# Designing a nanobody against an AcrR family regulator

An aspartate sits midway along an acid-rich helical stretch of the target, an AcrR family transcriptional regulator from Leucobacter. The binder is a 120-residue nanobody modelled against this surface. Every binding verdict here rests on computed assessments of predicted structures, with nothing measured.

Target sequence: MTERRARRKPGENRARLVQAGLHEFGLYGYQGASTARIAARAEVPQPHVYTNFTGKPELFLACLDEALDRVHTRDTALLAAAELLIYQALATALDPDHGAVIRHRLADVLTPAHRDQIVLAAASRLARGELLGE

Starting nanobody: QVQLQESGGGLVQAGGSLRLSCAASGSITEIFSMGWYRQAPGKQRELVAHSSSTGIIKYADSVKGRFTISRDNAKNTVYLQMNSLKPEDTAVYYCNAFIIVRGLGARSYWGQGTQVTVSS

Structure prediction before any mutation:
Amino acid sequence: MTERRARRKPGENRARLVQAGLHEFGLYGYQGASTARIAARAEVPQPHVYTNFTGKPELFLACLDEALDRVHTRDTALLAAAELLIYQALATALDPDHGAVIRHRLADVLTPAHRDQIVLAAASRLARGELLGE
Amino acid sequence: QVQLQESGGGLVQAGGSLRLSCAASGSITEIFSMGWYRQAPGKQRELVAHSSSTGIIKYADSVKGRFTISRDNAKNTVYLQMNSLKPEDTAVYYCNAFIIVRGLGARSYWGQGTQVTVSS
């Protein structure tokens, strides 16, 4: 049996992990998501998670920045996941252990009006049962 | 005040190459993401390439495999390497960036545009 996939470009595994993390953190929140499930969704070998990120907190912050980029660009790919992740990040920002970094990043990037817009969009999806397609 | 300055446009034969540059300057806290758009006469402006805040890159389908976006964060500069150019690539190319300015959040800034003309 031949090699199943070609060697990926530099940075491709990191990008796959971030995109998978958008889904997993959006769906389950920080506490409910796991690096193992994210690696599996990304189709990234487990050792490559830790060559790209020191752990779950760094991966989450990278996914938060990607989510913030997508809501500003209005890129419809993964926009629902991005909005849900930001919603989850706002809840996590109340956590005394993780909240300050997240709170500061959200304040640096979002105006209050845009933040409220995102919260409304995410809450509306949850109310309609329009969770991520997994 | 923030300014984006494009350079590198011009006239080139089909099959040729150009490299566009765009440097951001001014009162910048952080450049969040950068990208390139283009607009041909009579058409809407369209995305060409975007480099996200985490380095995820998106290309328009029409340029995949021919164009490469890259960033030099130390110089607040984004590049677009354009290879195998076609007459259909003729357009004004605009740099776009989302830039964090203290107290204002991330805002969209645009360059003045640089003309790329590909002759057959």

That aspartate is target Asp69. Numbering runs sequentially along each chain and follows no antibody scheme. Each variant is built on the current lead, the best design so far.

## The binding loops and the acidic helix

Problem: Binder Phe98 rests against target His72, while binder Ile100 grazes target Arg105, Asp108 and Val109. Is Phe98Gly + Ile100Leu predicted to be the better binder?

Solution: No, it is predicted to be far worse, and the starting design remains the current lead. No reliable pose emerges. Glycine may leave a gap and loosen CDR3, though the two edits cannot be separated.

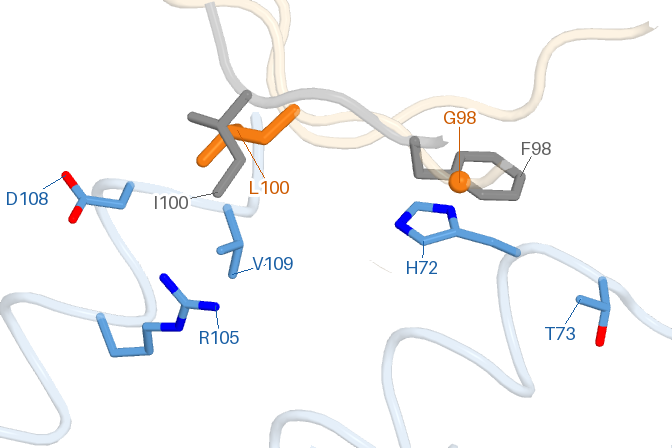
Phe98Gly + Ile100Leu near target His72, Arg105, Asp108 and Val109, with old side chains gray, new ones orange and target residues blue. Here and below, any dashes link polar atoms that lie close in one sampled model; the discussion ignores those that don't recur across predictions.

Problem: Binder Thr54 touches target Ala62 and hydrogen-bonds to Glu66, while binder Gly105 brushes target Asp108. Is Thr54Ser + Gly105Pro expected to keep, gain or lose binding?

Solution: It is expected to gain binding and becomes the current lead. Ser54 keeps the hydrogen bond and settles against target Val18, while Pro105 only skims target Ala107 and Asp108. The smaller serine may fit better, or proline may steady CDR3.

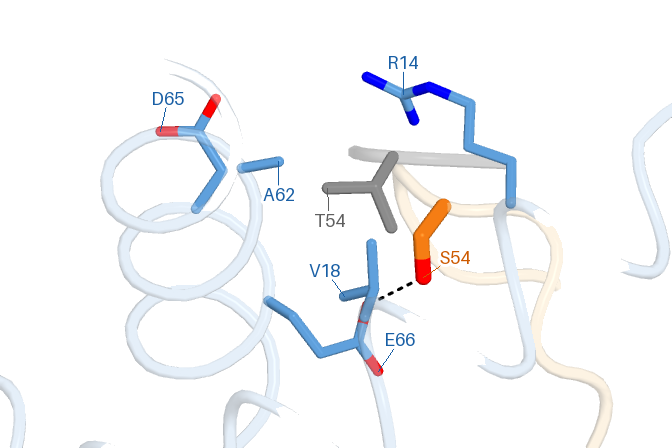
Thr54Ser near target Val18, Ala62 and Glu66.

Problem: Binder Glu30 forms a salt bridge with target Arg105, close to the like-charged Asp65. Binder Ser52 hydrogen-bonds to target Glu66. True or false: Glu30Tyr + Ser52Tyr would cost predicted binding.

Solution: True, the predicted loss is large, and both edits are dropped. The complex becomes uncertain. Losing the salt bridge, crowding a ring into serine's place, or both could be responsible.

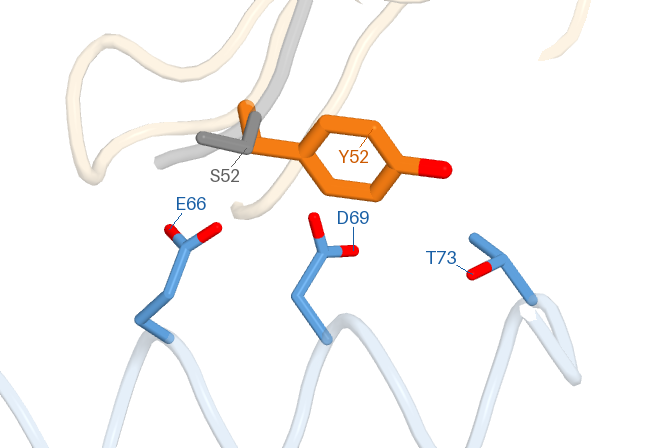
Ser52Tyr laid onto the earlier design's pose, near target Glu66, Asp69 and Thr73.

Problem: Binder His50 hydrogen-bonds to target Asp69, and binder Lys58 forms a salt bridge with target Asp75. Is His50Tyr + Lys58Tyr predicted to bind better?

Solution: No, it is predicted to be far worse, so the current lead stays. The variant cannot be placed with confidence. Tyrosine cannot replace lysine's charge and may be too long to reproduce histidine's bond.

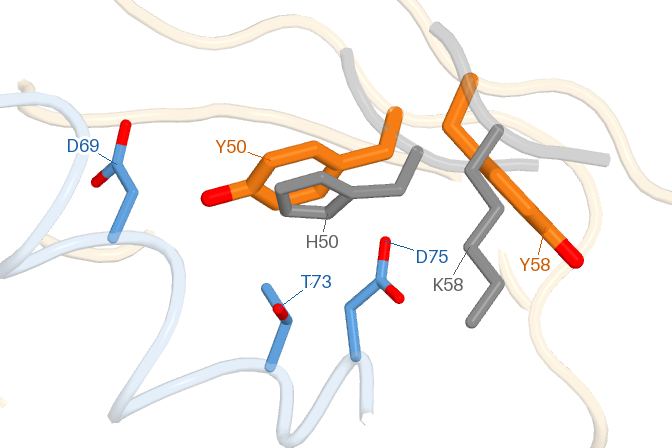
His50Tyr + Lys58Tyr near target Asp69, Thr73 and Asp75.

Problem: Binder Ser33 also hydrogen-bonds to target Asp69, while binder Leu104 just reaches target Asp108. Should we expect Ser33Tyr + Leu104Arg to keep, gain or lose binding?

Solution: It is expected to lose a great deal and is set aside. There is no dependable pose to inspect, but a bulky ring may not fit where serine meets the helix.

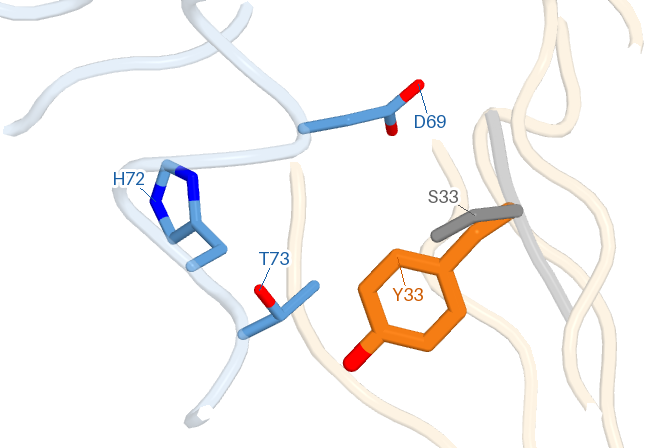
Ser33Tyr near target Asp69, His72 and Thr73.

Problem: Ser33Arg + Pro105Arg replaces that same serine and the binder proline skimming target Ala107 and Asp108. True or false: this would weaken predicted binding.

Solution: True, and severely, so the current lead holds. No convincing arrangement is found. Although arginine complements the nearby acids, its bulk at position 33 or the loss of proline's stiffness may outweigh that attraction.

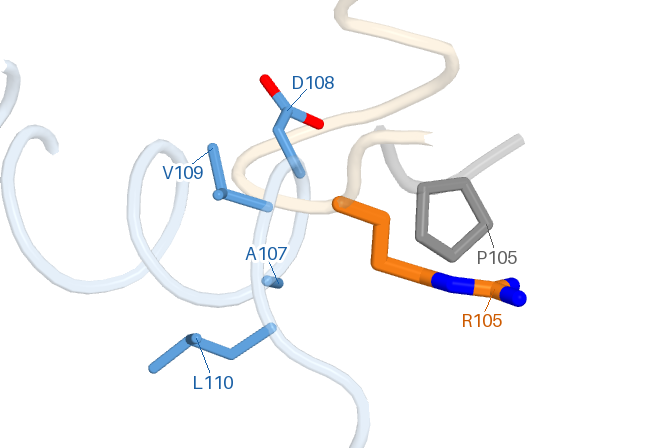
Pro105Arg laid onto the earlier design's pose, near target Ala107, Asp108, Val109 and Leu110.

Problem: Binder Ser33 bonds to target Asp69, while binder Ser53 lightly touches target Asp65, Glu66 and Asp69. Is Ser33Gly + Ser53Asn predicted to be the better binder?

Solution: No, it is predicted to be comparable and is not kept. Gly33 grazes Asp69 and Asn53 finds no consistent partner. Binder His50 gains contact with target Thr73, and binder Phe98 trades target Val109 for Leu68. Small size may matter more at position 33 than the hydrogen bond.

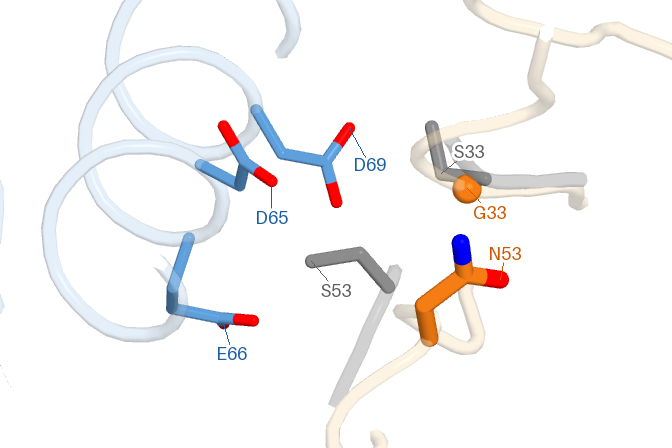
Ser33Gly + Ser53Asn near target Asp65, Glu66 and Asp69.

## CDR1 between opposite charges

Problem: Binder Glu30 pairs with target Arg105 but lies near target Asp65. Is Glu30Arg expected to keep, gain or lose binding?

Solution: It is expected to keep about the same binding, and the current lead retains glutamate. Arg30 bridges to Asp65 but sits near Arg105, which also loses contact with binder Phe32. Attraction and repulsion appear to swap partners.

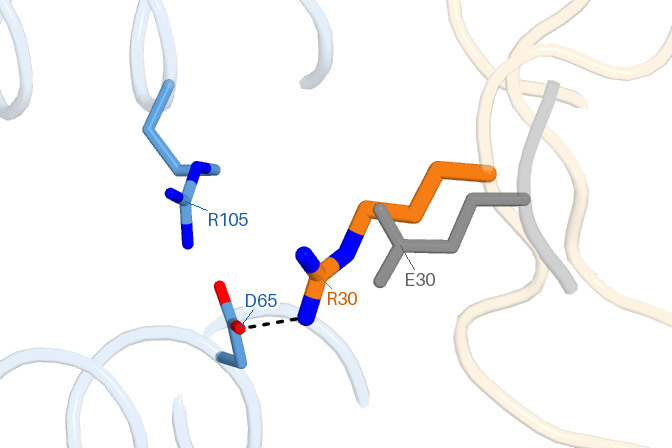
Glu30Arg near target Asp65 and Arg105.

Problem: Beside Glu30 and its salt bridge, binder Phe32 lies against target Asp65, Leu68, Arg105 and Val109. True or false: Glu30Ser + Phe32Arg would cost predicted binding.

Solution: True, the predicted loss is large, and neither edit stays. Ser30 has no lasting contact. Arg32 forms salt bridges with target Asp65 and Asp69, but binder Ser33 and His50 lose their bonds to Asp69 as binder Ser53 takes it up. The new charge pairs apparently cannot repay the lost contacts.

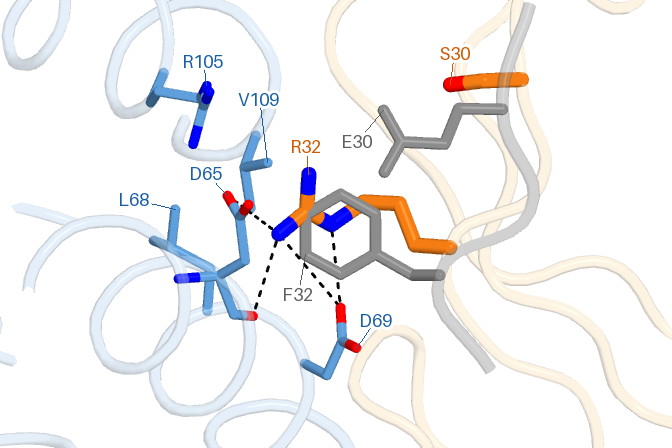
Glu30Ser + Phe32Arg near target Asp65, Leu68, Asp69, Arg105 and Val109.

## Around target Asp75 and Asp108

Problem: Binder Lys58 pairs with target Asp75, and binder Phe98 leans on target His72 and Val109. Is Lys58Arg + Phe98Val predicted to bind better?

Solution: Yes, it is predicted to be better and becomes the current lead. Arg58 keeps the salt bridge and reaches target Ala77, while Val98 still meets His72. Binder framework residues Tyr37 and Leu47 now touch target Arg74 and Asp75, respectively. This broader contact, which either edit might allow, seems to outweigh costs that include binder His50 losing its bond and binder Arg45 nearing target Arg74.

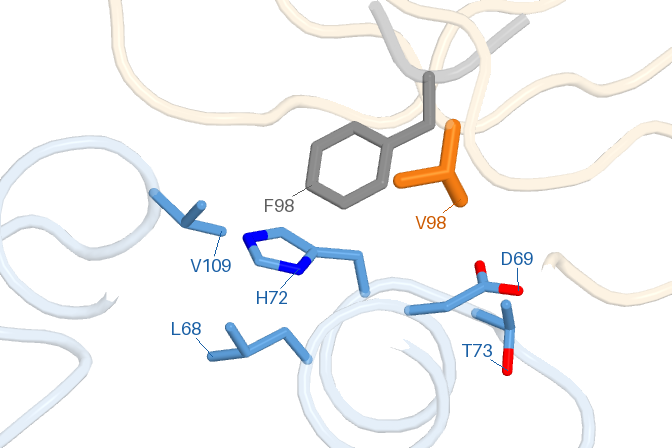
Phe98Val near target Leu68, His72 and Val109.

Problem: Binder Ile100 makes only glancing contact with target Arg105 and Val109. Would you expect Ile100Lys to keep, gain or lose binding?

Solution: It is expected to gain binding and becomes the current lead. Lys100 lies against target Asp108 and forms a salt bridge, the likely source of the gain. Binder His50 regains its bond to target Asp69 and binder Tyr37 bonds to the backbone of target Asp75, although binder Ser53 and Ser54 lose backbone hydrogen bonds.

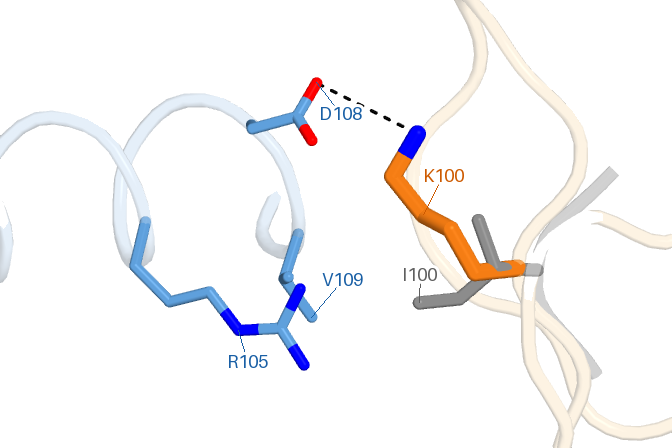
Ile100Lys near target Arg105, Asp108 and Val109.

## CDR1 and the flanking helices

Problem: Binder Glu30 still bridges to target Arg105 beside Asp65. True or false: on this current lead, Glu30Arg would cost predicted binding.

Solution: True, the predicted loss is large, and the edit is discarded. No trustworthy pose remains, so contacts cannot explain why a previously neutral edit now fails. The intervening edits may leave the nanobody less freedom to adjust.

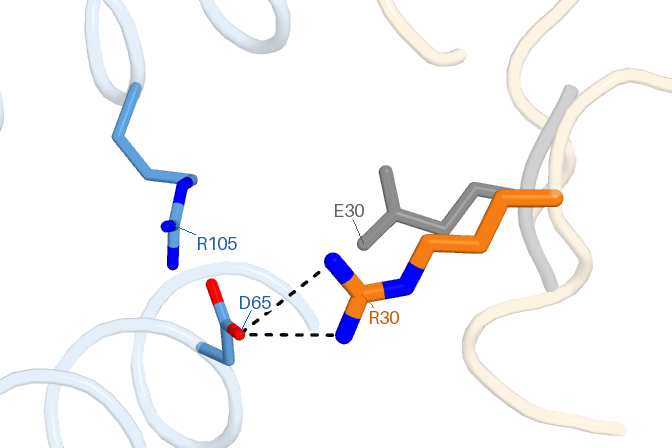
Glu30Arg beside target Asp65 and Arg105.

Problem: Binder Phe32 now covers target Asp65, Leu68, Asp69 and Val109. Is Phe32Pro predicted to be the better binder?

Solution: No, it is predicted to be far worse, and phenylalanine stays. Pro32 makes no stable contact, and the hydrogen bonds to target Asp69 again pass from binder Ser33 and His50 to Ser53. Proline probably cannot fill the ring's space and may distort CDR1.

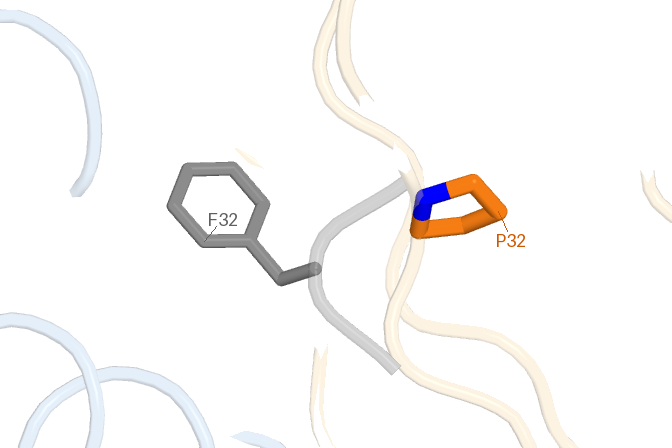
Phe32Pro, with the old binder laid onto the new pose.

Problem: Binder Ile56 nestles against target Ala15, Val18, Gln19 and Glu66. The backbone of binder Ala106 hydrogen-bonds to target His72 and Val109. Is Ile56Val + Ala106Tyr expected to keep, gain or lose binding?

Solution: It is expected to lose heavily, leaving the current lead unchanged. Val56 keeps the same neighbours, while Tyr106 presses on target Asp108 and Val109 and shifts its backbone bonding to Asp108. Binder Glu30 loses its salt bridge, and binder Phe32 leaves target Val109. Tyrosine may displace the nanobody, though valine could contribute.

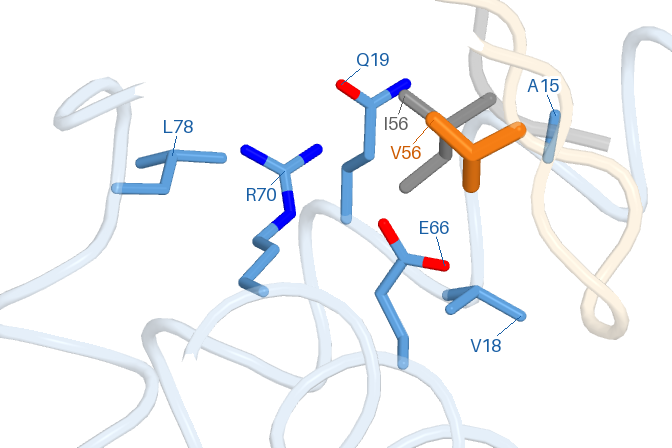
Ile56Val near target Ala15, Val18, Gln19 and Glu66.

Problem: Glu30Thr removes the binder charge that attracts target Arg105 and repels target Asp65. True or false: this would reduce predicted binding.

Solution: True, predicted binding falls sharply, and glutamate is retained. The pose is unresolved. Short, neutral threonine can form a salt bridge with neither neighbour, which may explain the loss.

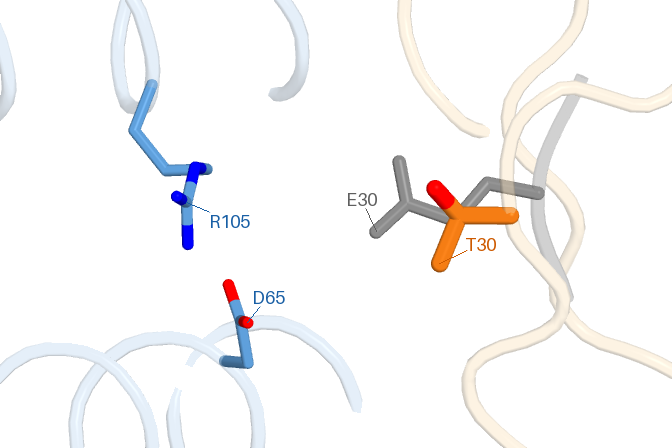
Glu30Thr near target Asp65 and Arg105.

## The whole interface

The best design carries Thr54Ser + Lys58Arg + Phe98Val + Ile100Lys + Gly105Pro. It is predicted to bind far better than the start, with a confidently modelled interface.

Its sequence: QVQLQESGGGLVQAGGSLRLSCAASGSITEIFSMGWYRQAPGKQRELVAHSSSSGIIRYADSVKGRFTISRDNAKNTVYLQMNSLKPEDTAVYYCNAVIKVRGLPARSYWGQGTQVTVSS

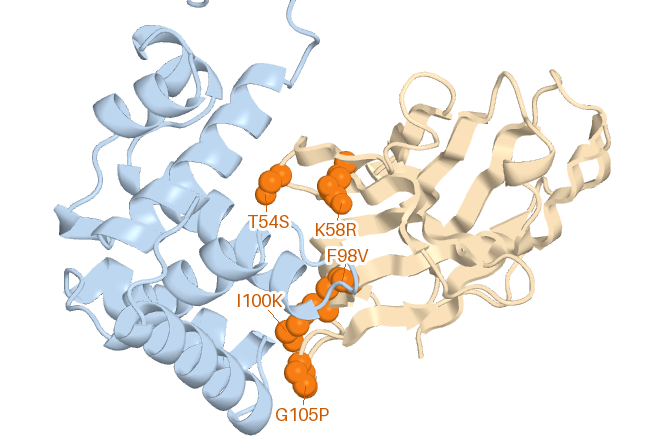
The final complex, with the target pale blue, the binder pale orange and side chains that differ from the start as orange spheres.

The predictions favor a binder that meets this target's acids with hydrogen-bond donors and well-placed positive charges. Binder Ser33 and His50 serve target Asp69, binder Ser52 and Ser54 serve target Glu66, and binder Arg58 and Lys100 pair with target Asp75 and Asp108, respectively. On the binder, aromatic Phe32 and aliphatic Ile56 supply packing, and glutamate is the most dependable choice at position 30, opposite target Arg105.

The predictions disfavor replacing the binder's Phe32 ring or adding positive charge merely because an acid is near. Paired edits also suggest, less firmly, avoiding glycine at binder position 98, tyrosines at 50 and 58, and bulky side chains at 33, 52 and 106.